# Replacement by replacement: a minibinder against DNA N-6-adenine-methyltransferase

The target is DNA N-6-adenine-methyltransferase, possibly a single domain of it.

Target sequence: MSQDYLYESTTPVNIRDLWQTPRSIFNYMKYELGYNFTLDAAASNLNHLCSHYFTVNDNSLEQDWSSSININEESVWLNPPYSDIRPWIEKAHEESTKGVTTVMLVPADTSVGWFNRALELNVSEVMFVVGGRISFVRADTQVPVNGNNKGSMFLIFSPNEEPTKFTTVNRDVMINLGSDE

Starting minibinder sequence: MEELIREALEELLQQARRIASLSPEEAKEEIRDFIHEFFRQRGGLGSAEIRELYRRLYPEFLARVREEAQ

The predicted pose of the binder on its target:
């Protein structure tokens, strides 16, 4: 633990930025649920799922997402840095008031301030990933990452006024249906 | 609303054999794009409503296309 912990703790934050959502999870949201993702709002050159993406240097929180997509046909994918999720909650809500739909993948931790804030902002849907944890991969190697000790959920911000909807999705169903072949 | 769902099903099914000839990924994209375009063209529906209709239609369309590919 101490040497593994020291190695992991001395690993630059940018290595954890290489944790990529498996393509099957992304494809499930894209095809089975119908989100046409064209912007990856919190990405890097080594870790992006869309051809259009913002990196740290682009300062996504200061960009106008609604002008970067066709809000009538396209949606935003967001896997934010987990060290500071709250600004991304505020931003996704702000963009939803401009017509942007954002699918945000976050830890399933309901006792933290940013989750309470998402509820205060009337997030459109909270979709819990049940039946297992998402096995993230390293974007550069595509090797599964050990040590994901957190469940996941999607927060969906969209331009609707209905009360927050709470749903679930089975991890294995996503993997099975999100696989191309 | 139910009438629109029936129309969408009828219109997609007319193209099921063509879509079945595509690769699996291309077929999924065609079905997704068809559903969104069909409801977008008719107007009067918000994104949340189209999403709910999509979730009802996509599995049926995919299953039919895969059946035609057999």
């Amino acid at each position: 633990m101490s040497q593994d912990y020291l190695y992991e703790s001395t690993t630059p934050v940018n290595i954890r930025d290489l944790w990529q959502t498996p393509r099957s999870i992304f494809n499930y949201m894209k095809y089975e649920l119908g989100y046409n993702f064209t912007l990856d709002a919190a990405a890097s050159n080594l870790n992006h799922l869309c051809s259009h993406y913002f990196t740290v240097n682009d300062n996504s929180l200061e960009q106008d997402w609604s002008s970067s997509i066709n809000i009538n046909e396209e949606s935003v994918w967001l896997n934010p840095p987990y060290s500071d999720i709250r600004p991304w909650i505020e931003k996704a809500h702000e963009e939803s008031t401009k017509g942007v739909t954002t699918v945000m993948l976050v830890p399933a931790d309901t006792s933290v301030g940013w989750f309470n804030r998402a509820l205060e902002l009337n997030v459109s849907e909270v979709m819990f990933v049940v039946g297992g944890r998402i096995s993230f991969v390293r974007a550069d190697t595509q090797v599964p990452v050990n040590g994901n000790n957190k469940g996941s959920m999607f927060l969906i911000f969209s331009p609707n006024e209905e009360p927050t909807k709470f749903t679930t999705v089975n991890r294995d169903v996503m993997i099975n249906l999100g696989s191309d072949e | 609303m139910e009438e629109l769902i029936r129309e969408a099903l009828e219109e997609l099914l007319q193209q099921a054999r063509r879509i079945a000839s595509l690769s699996p990924e291309e077929a999924k994209e065609e079905i997704r794009d068809f559903i969104h375009e069909f409801f977008r063209q008719r107007g009067g529906l918000g994104s949340a409503e189209i999403r709910e209709l999509y979730r009802r239609l996509y599995p049926e369309f995919l299953a039919r296309v895969r059946e035609e590919a057999q």

Every structure and every binding effect described here is inferred by computation, not observed in an experiment.

## K to P at position 28

When K to P at position 28 is introduced into the starting design, which serves as the first template, predicted binding to the target is greatly weakened. K28 sits on the binder's second helix, where its side chain lies against the target's Y31. The proline variant has no bound arrangement that can be modelled with confidence, so the fate of that contact is unknown. A likely reason is that proline fits poorly within a helix, and this helix carries much of the interface. The template stays as it was.

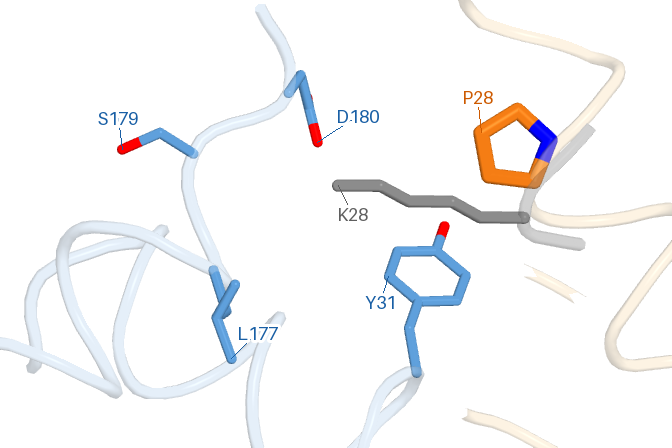
The K28P replacement near target residues Y31, L177, S179 and D180, with the old side chain in gray, the new one in orange and the target's residues in blue, laid onto the earlier design's pose. Dashes in these pictures mark polar contacts in a single prediction; only those that persist from model to model count as bonds in the text.

## K to W at position 28 with Y to N at position 54

Entry type: variant. Change: K to W at position 28 and Y to N at position 54. Verdict: predicted to be destabilizing for binding. In the template, K28 rests on the target's Y31. Y54, on the third helix, hydrogen-bonds to the backbone of Y31 and also covers Y31, L33 and G34. Asparagine is smaller and not aromatic, so it probably cannot cover the same surface, but the model of the variant is too uncertain to show what replaces these contacts. The two changes came together, so neither can be blamed alone. The template is kept.

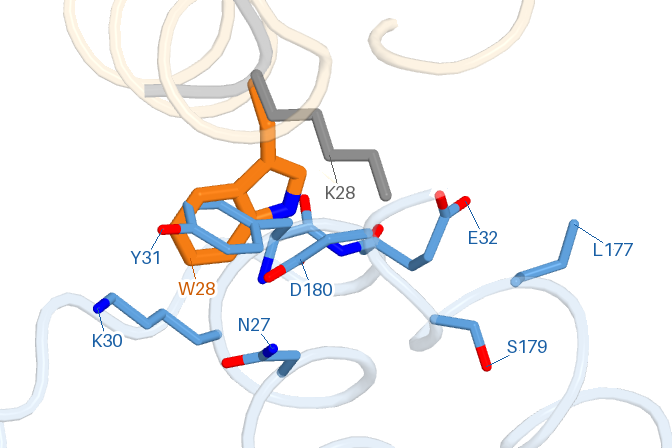
The K28W replacement near target residues N27, K30, Y31 and E32, laid onto the earlier design's pose.

## P to D at position 24

If P to D at position 24 is engineered into this binder, the target is predicted to find it a tighter partner. Position 24 is on the second helix, and neither the old proline nor the new aspartate holds a lasting contact with the target. The differences appear elsewhere: the binder's E25 now lies against the target's Y31, and R55 hydrogen-bonds to Y35, while E52 comes near the like-charged E125. Any benefit is therefore probably indirect, and the contacts do not settle how it arises. D24 is carried forward into the new template.

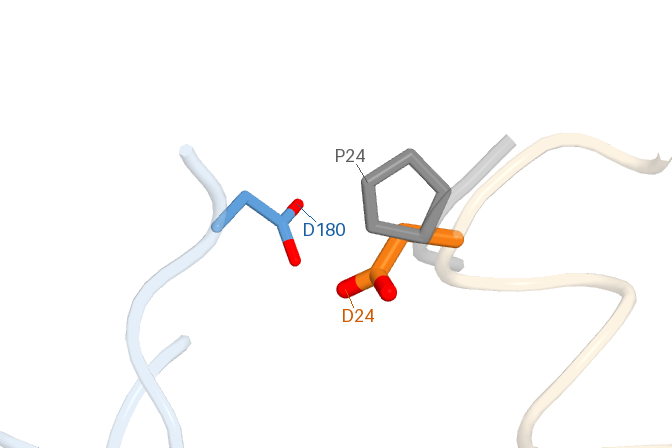
The P24D replacement, with target residue D180 drawn.

## Y to K at position 58

The interaction made by the Y to K variant at position 58 is predicted to lose strength against the template. Y58, on the third helix, lies against the target's Y31 and E32. The lysine gives up that aromatic surface and forms a salt bridge with E32. The binder's K28 now pairs with E32 too, and E29 pairs with K30, but H36 no longer packs on G34 and R55 loses its hydrogen bond to Y35. One plausible reading is that two binder lysines sharing a single target acid add little, and do not repay what is lost. The template keeps Y58.

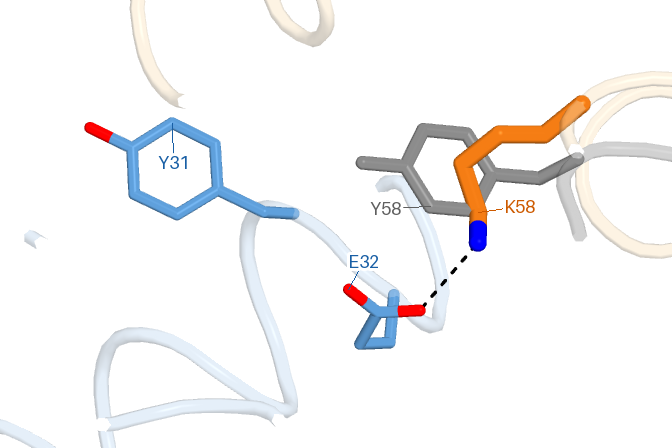
The Y58K replacement beside target residues Y31 and E32.

## E to L at position 25 with K to Y at position 28

I'd call E to L at position 25 with K to Y at position 28 a clear loser for binding the target, as far as prediction goes. Both template residues are on the second helix and both lie against the target's Y31. The pair removes two charged side chains and adds two bulkier, less polar ones. That may suit a site edged with charged residues poorly, but the variant's pose is unreliable and the separate effects cannot be told apart. Neither change is kept.

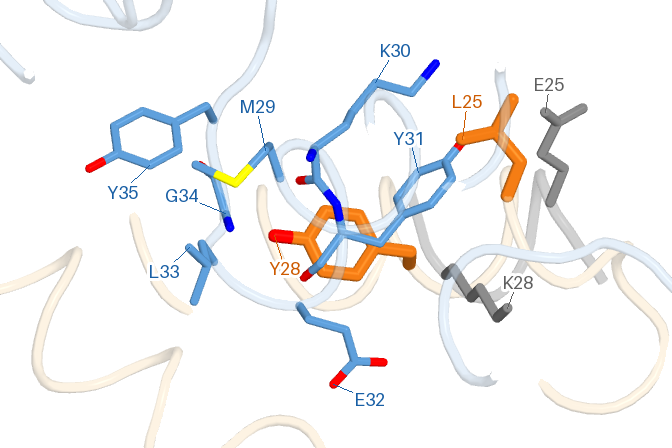
The E25L and K28Y replacements around target residues K30, Y31, E32 and G34, laid onto the earlier design's pose.

## E to A at position 29 with R to E at position 40

When E to A at position 29 and R to E at position 40 are introduced into the template, binding to the target is predicted to be greatly weakened. Both positions are on the second helix. E29 hydrogen-bonds to the target's Y31 and packs against it, while R40 forms a salt bridge with E73. Placing a glutamate at position 40 sets a negative charge where a positive one had met a target acid, which probably causes repulsion. Alanine also removes the polar group at position 29, so the blame cannot be divided, and the model offers no dependable view of the new contacts. The template is unchanged.

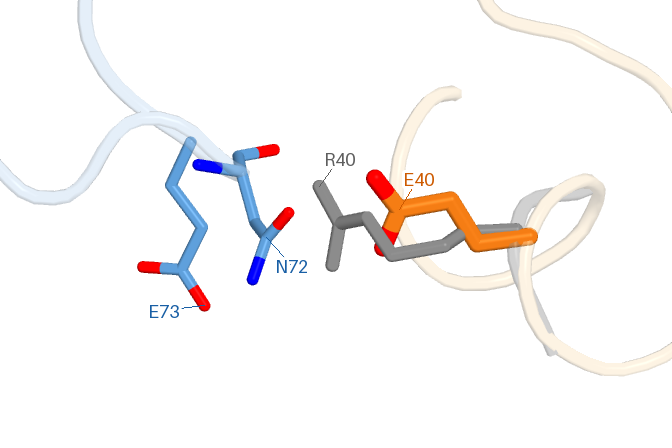
The R40E replacement facing target residues N72 and E73, laid onto the earlier design's pose.

## E to Q at position 29

Entry type: variant. Change: E to Q at position 29. Verdict: predicted to be neutral for binding. Q29 still lies against the target's Y31, though the hydrogen bond that E29 made to that residue is gone. The binder's R32 now leans on Y31 as well. Glutamine is close to glutamate in size, so the retained packing may be enough to hold the prediction level. With no gain to keep, E29 remains in the template.

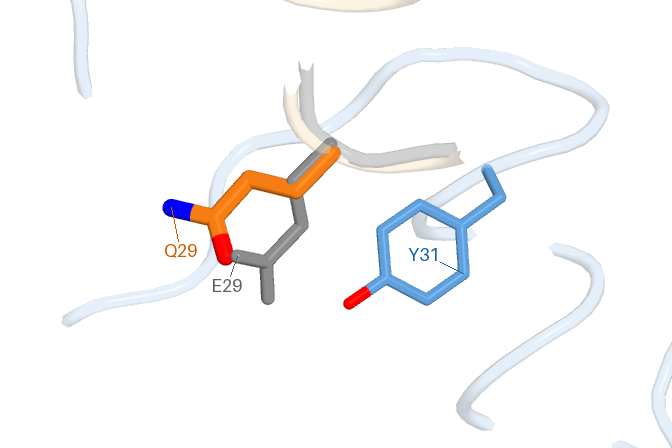
The E29Q replacement against target residue Y31.

## E to D at position 29 with R to L at position 32

If E to D at position 29 and R to L at position 32 are engineered into this binder, the target is predicted to find it a tighter partner. D29 keeps the hydrogen bond to the target's Y31 and the packing on it, and adds a salt bridge with K30. At position 32, also on the second helix, arginine touched G34 and N36; leucine touches those two and K30 and Y31 besides. Nearby, D33 gains a hydrogen bond to N36, while H36 loses its packing on G34. Leucine may help by covering more surface without placing a positive charge near K30, but the pair arrived together and the credit stays shared. Both changes join the template.

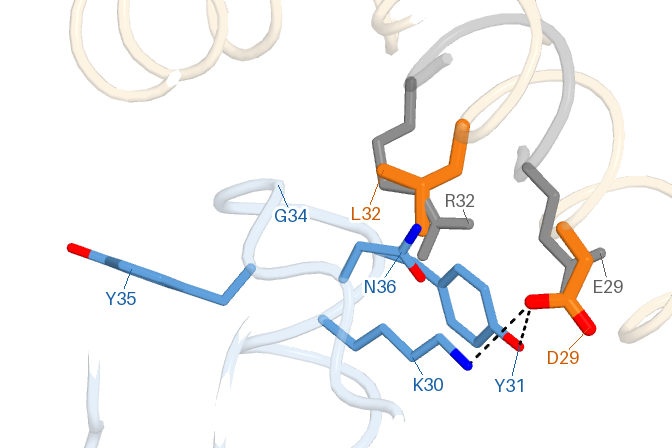
The E29D and R32L replacements among target residues K30, Y31, G34 and N36.

## K to R at position 28 with Y to V at position 58

The interaction made by the variant with K to R at position 28 and Y to V at position 58 is predicted to lose a great deal of strength against the template. Before the change, K28 packs on the target's Y31, and Y58 packs on Y31 and E32. Valine is much smaller than tyrosine and has no polar group, so it probably leaves part of that surface uncovered. Arginine keeps the positive charge at position 28, but without a trustworthy pose its role stays unclear. The template is retained.

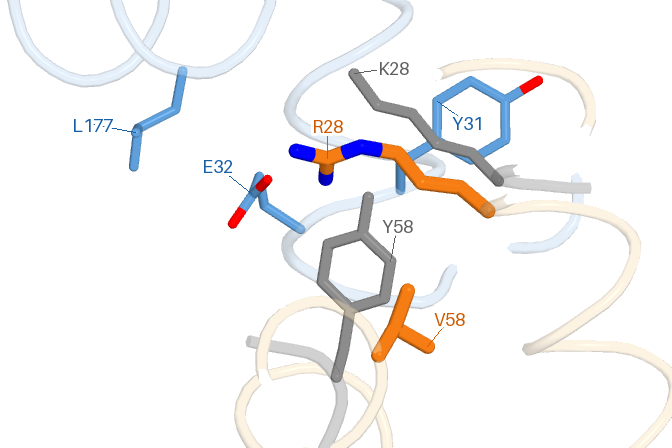
The K28R and Y58V replacements near target residues Y31, E32 and L177, laid onto the earlier design's pose.

## E to R at position 37

I'd call E to R at position 37 a winner for binding the target, on the predictions. This second-helix residue made only glancing contact with the target's E73 as a glutamate; as an arginine it packs against E73. The likely reason is charge: an acid facing an acid gives way to a base. The gain comes even though R55 loses its hydrogen bond to Y35 and Y58 no longer packs on E32. R37 is carried forward.

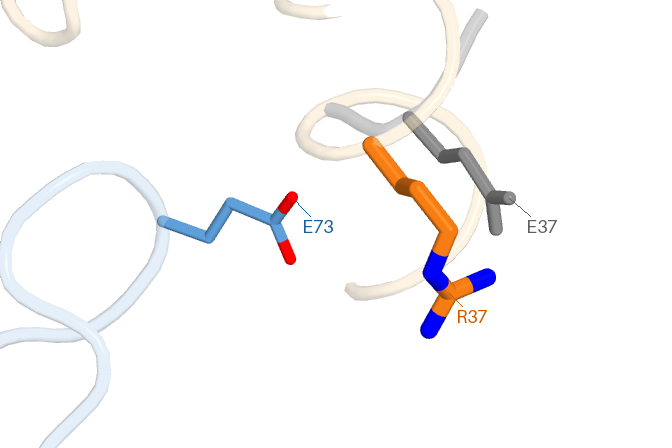
The E37R replacement next to target residue E73.

## K to M at position 28 with Y to K at position 58

When K to M at position 28 and Y to K at position 58 are introduced into the template, predicted binding to the target is improved. M28 still lies against the target's Y31, now without a charge. K58 replaces the tyrosine's packing on Y31 with a hydrogen bond to that residue's backbone and a salt bridge with E32. The same lysine was unfavorable in an earlier template that still had K28. Perhaps it does better when no second lysine competes for E32, though the template had changed in other ways too. Both replacements are kept.

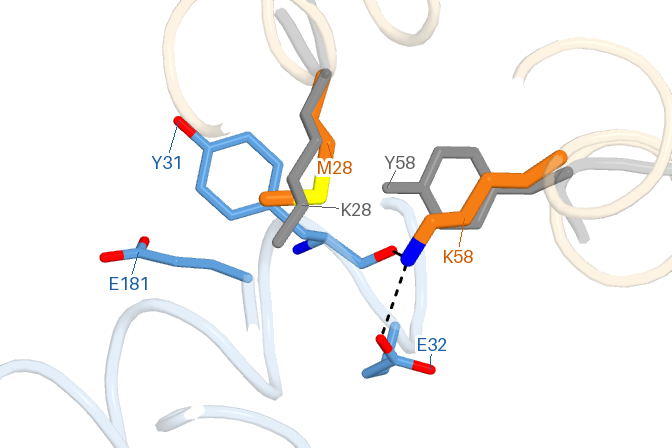
The K28M and Y58K replacements around target residues Y31, E32 and E181.

## R to K at position 51

Entry type: variant. Change: R to K at position 51. Verdict: predicted to be strongly destabilizing for binding. On the third helix, R51 packs against the target's G34 and Y35, and K51 is modelled touching the same two residues. The charge is preserved as well, so the listed contacts do not explain so large a drop. Lysine does lack arginine's broad, flat end group, which may matter here. R51 stays in the template.

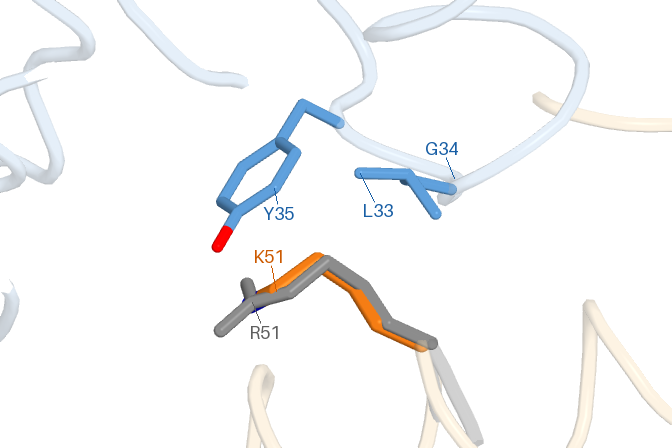
The R51K replacement against target residues L33, G34 and Y35.

## M to Q at position 28 with R to E at position 55

If M to Q at position 28 and R to E at position 55 are engineered into this binder, the target is predicted to find it a much looser partner. M28 packs on the target's Y31. R55, on the third helix, hydrogen-bonds to the backbone of L33 and packs on that residue. Glutamate is shorter than arginine and reverses its charge, so it is unlikely to reproduce those contacts. Glutamine also makes position 28 more polar, and with no firm pose for the variant the two effects remain entangled. The template holds.

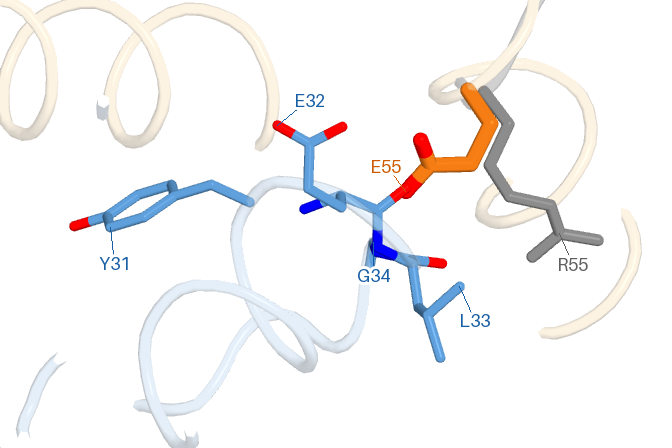
The R55E replacement near target residues Y31, E32, L33 and G34, laid onto the earlier design's pose.

## L to E at position 32

The interaction made by the L to E variant at position 32 is predicted to lose much of its strength against the template. L32 packs on the target's K30, G34 and N36. Glutamate could in principle attract K30, yet the prediction falls sharply, and no settled pose shows where the new side chain goes. A probable cause is the loss of a greasy side chain from a closely packed spot. L32 is retained.

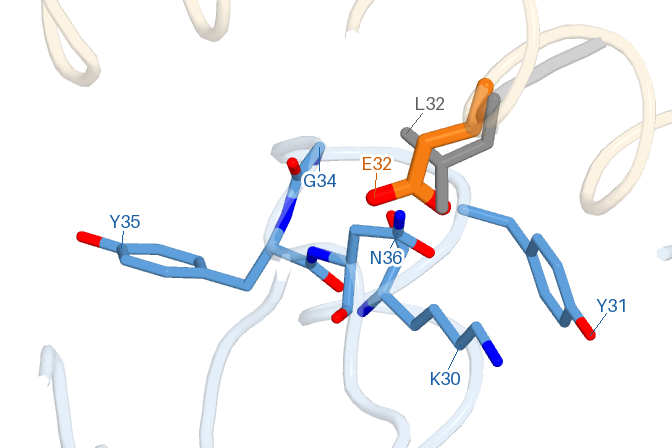
The L32E replacement among target residues K30, Y31, G34 and N36, laid onto the earlier design's pose.

## E to D at position 25 with Y to M at position 54

I'd call E to D at position 25 with Y to M at position 54 a heavy loser for binding the target, by prediction. E25 forms a salt bridge with the target's R23 and packs on Y31. Y54 hydrogen-bonds to the backbone of Y31 and covers Y31, L33 and G34. Methionine has neither the ring nor the hydroxyl of tyrosine, so that hydrogen bond is probably lost. Aspartate keeps the charge on a shorter side chain, and its share of the damage cannot be separated. The template keeps both original residues.

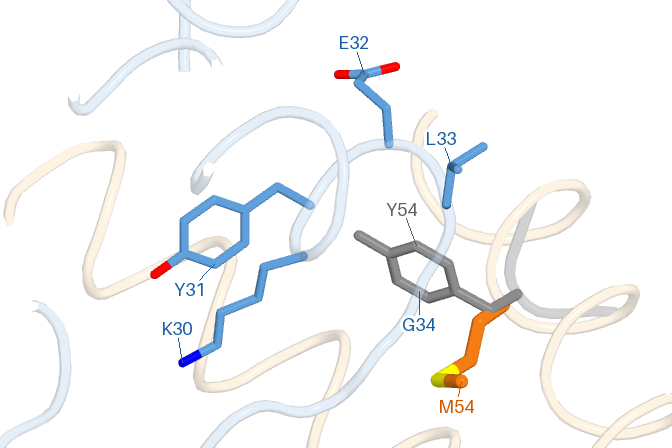
The Y54M replacement near target residues K30, Y31, L33 and G34, laid onto the earlier design's pose.

## D to E at position 33 with R to Q at position 40

When D to E at position 33 and R to Q at position 40 are introduced into the template, predicted binding to the target is left essentially unchanged. D33 hydrogen-bonds to the target's N36 but sits near the like-charged E73 and E74; E33 only grazes N36. R40 hydrogen-bonds to N72 and packs on it, and Q40 keeps just the packing. Losing useful contacts while easing some repulsion might balance out, though the pair cannot show this. The template is unaltered.

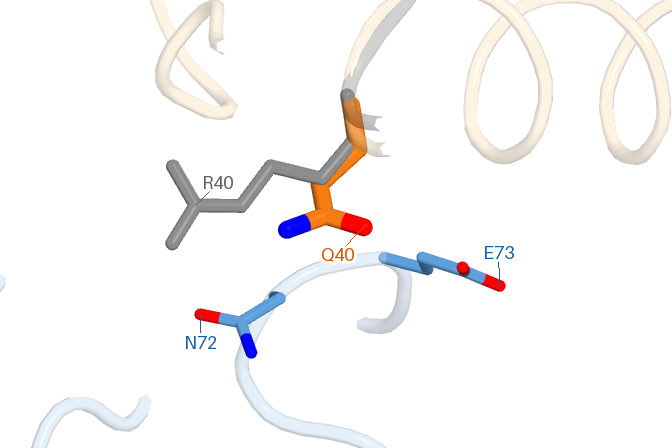
The R40Q replacement beside target residues N72 and E73.

## D to E at position 24

Entry type: variant. Change: D to E at position 24. Verdict: predicted to be neutral for binding. D24 makes only a marginal contact with the target's E181, and E24 makes no lasting one. The charge is the same and little touches the target here, so a flat result is unsurprising. D24 stays.

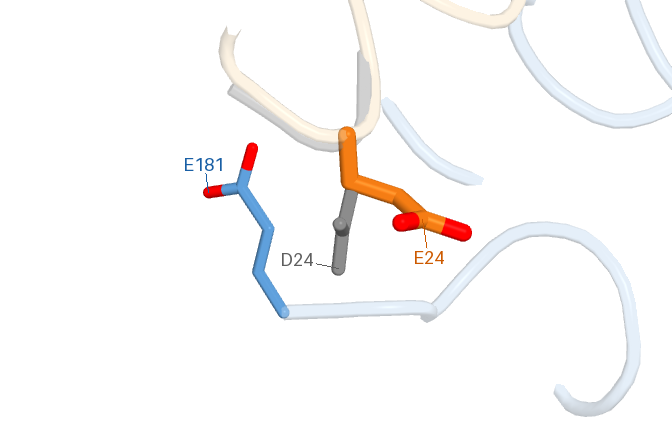
The D24E replacement, with target residue E181 drawn.

## The final design

The best design carries D24, M28, D29, L32, R37 and K58 in place of the starting residues, and it is predicted to bind far better than the starting design.

Final minibinder sequence: MEELIREALEELLQQARRIASLSDEEAMDEILDFIHRFFRQRGGLGSAEIRELYRRLKPEFLARVREEAQ

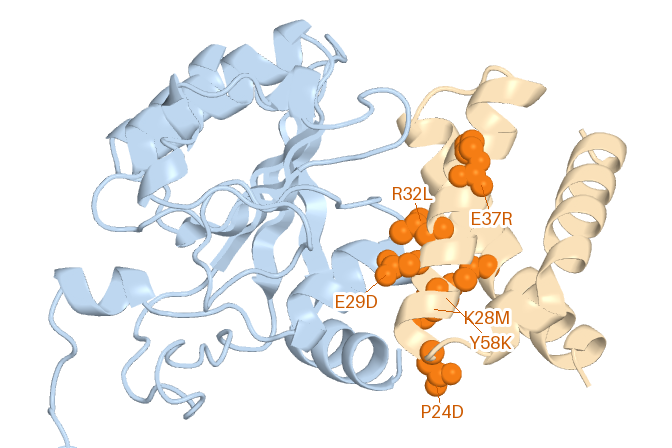
The whole final complex, with the target in pale blue, the binder in pale orange and the side chains that differ from the start shown as orange spheres.

## What this target wants from a binder

The modelled interface centers on the target's Y31 and the stretch after it, through N36, with a second patch at N72 and E73. Two binder helices share the work.

On the third helix, the predictions favor keeping Y54, R51 and R55. Y54 covers Y31, L33 and G34 and bonds to the target's backbone; both variants lacking it fare worse, though each carried a second change. R51 is the clearest case, since even lysine alone is costly. R55 reaches the backbone of L33, and its one replacement, an acid, failed in a pair.

On the second helix, position 32 favors a greasy side chain: leucine arrived in a successful pair, and glutamate alone is sharply unfavorable. Position 29 suits an acid near Y31 and K30, although glutamine matched glutamate. Position 28 needs a side chain that lies along Y31. Lysine and methionine both serve, proline alone is strongly disfavored, and tryptophan, tyrosine, arginine and glutamine appeared only in losing pairs.

Charge should answer charge. A base is favored at position 37, facing E73, and an acid at position 40 is best avoided, though it was tried only alongside another change. Lysine at position 58 can pair with E32, but its value seems to depend on its surroundings: it was unfavorable beside K28 and part of a gain beside M28. Position 24 shows that a residue with almost no contact can still shift the prediction, so a lack of contact is no reason to ignore a site.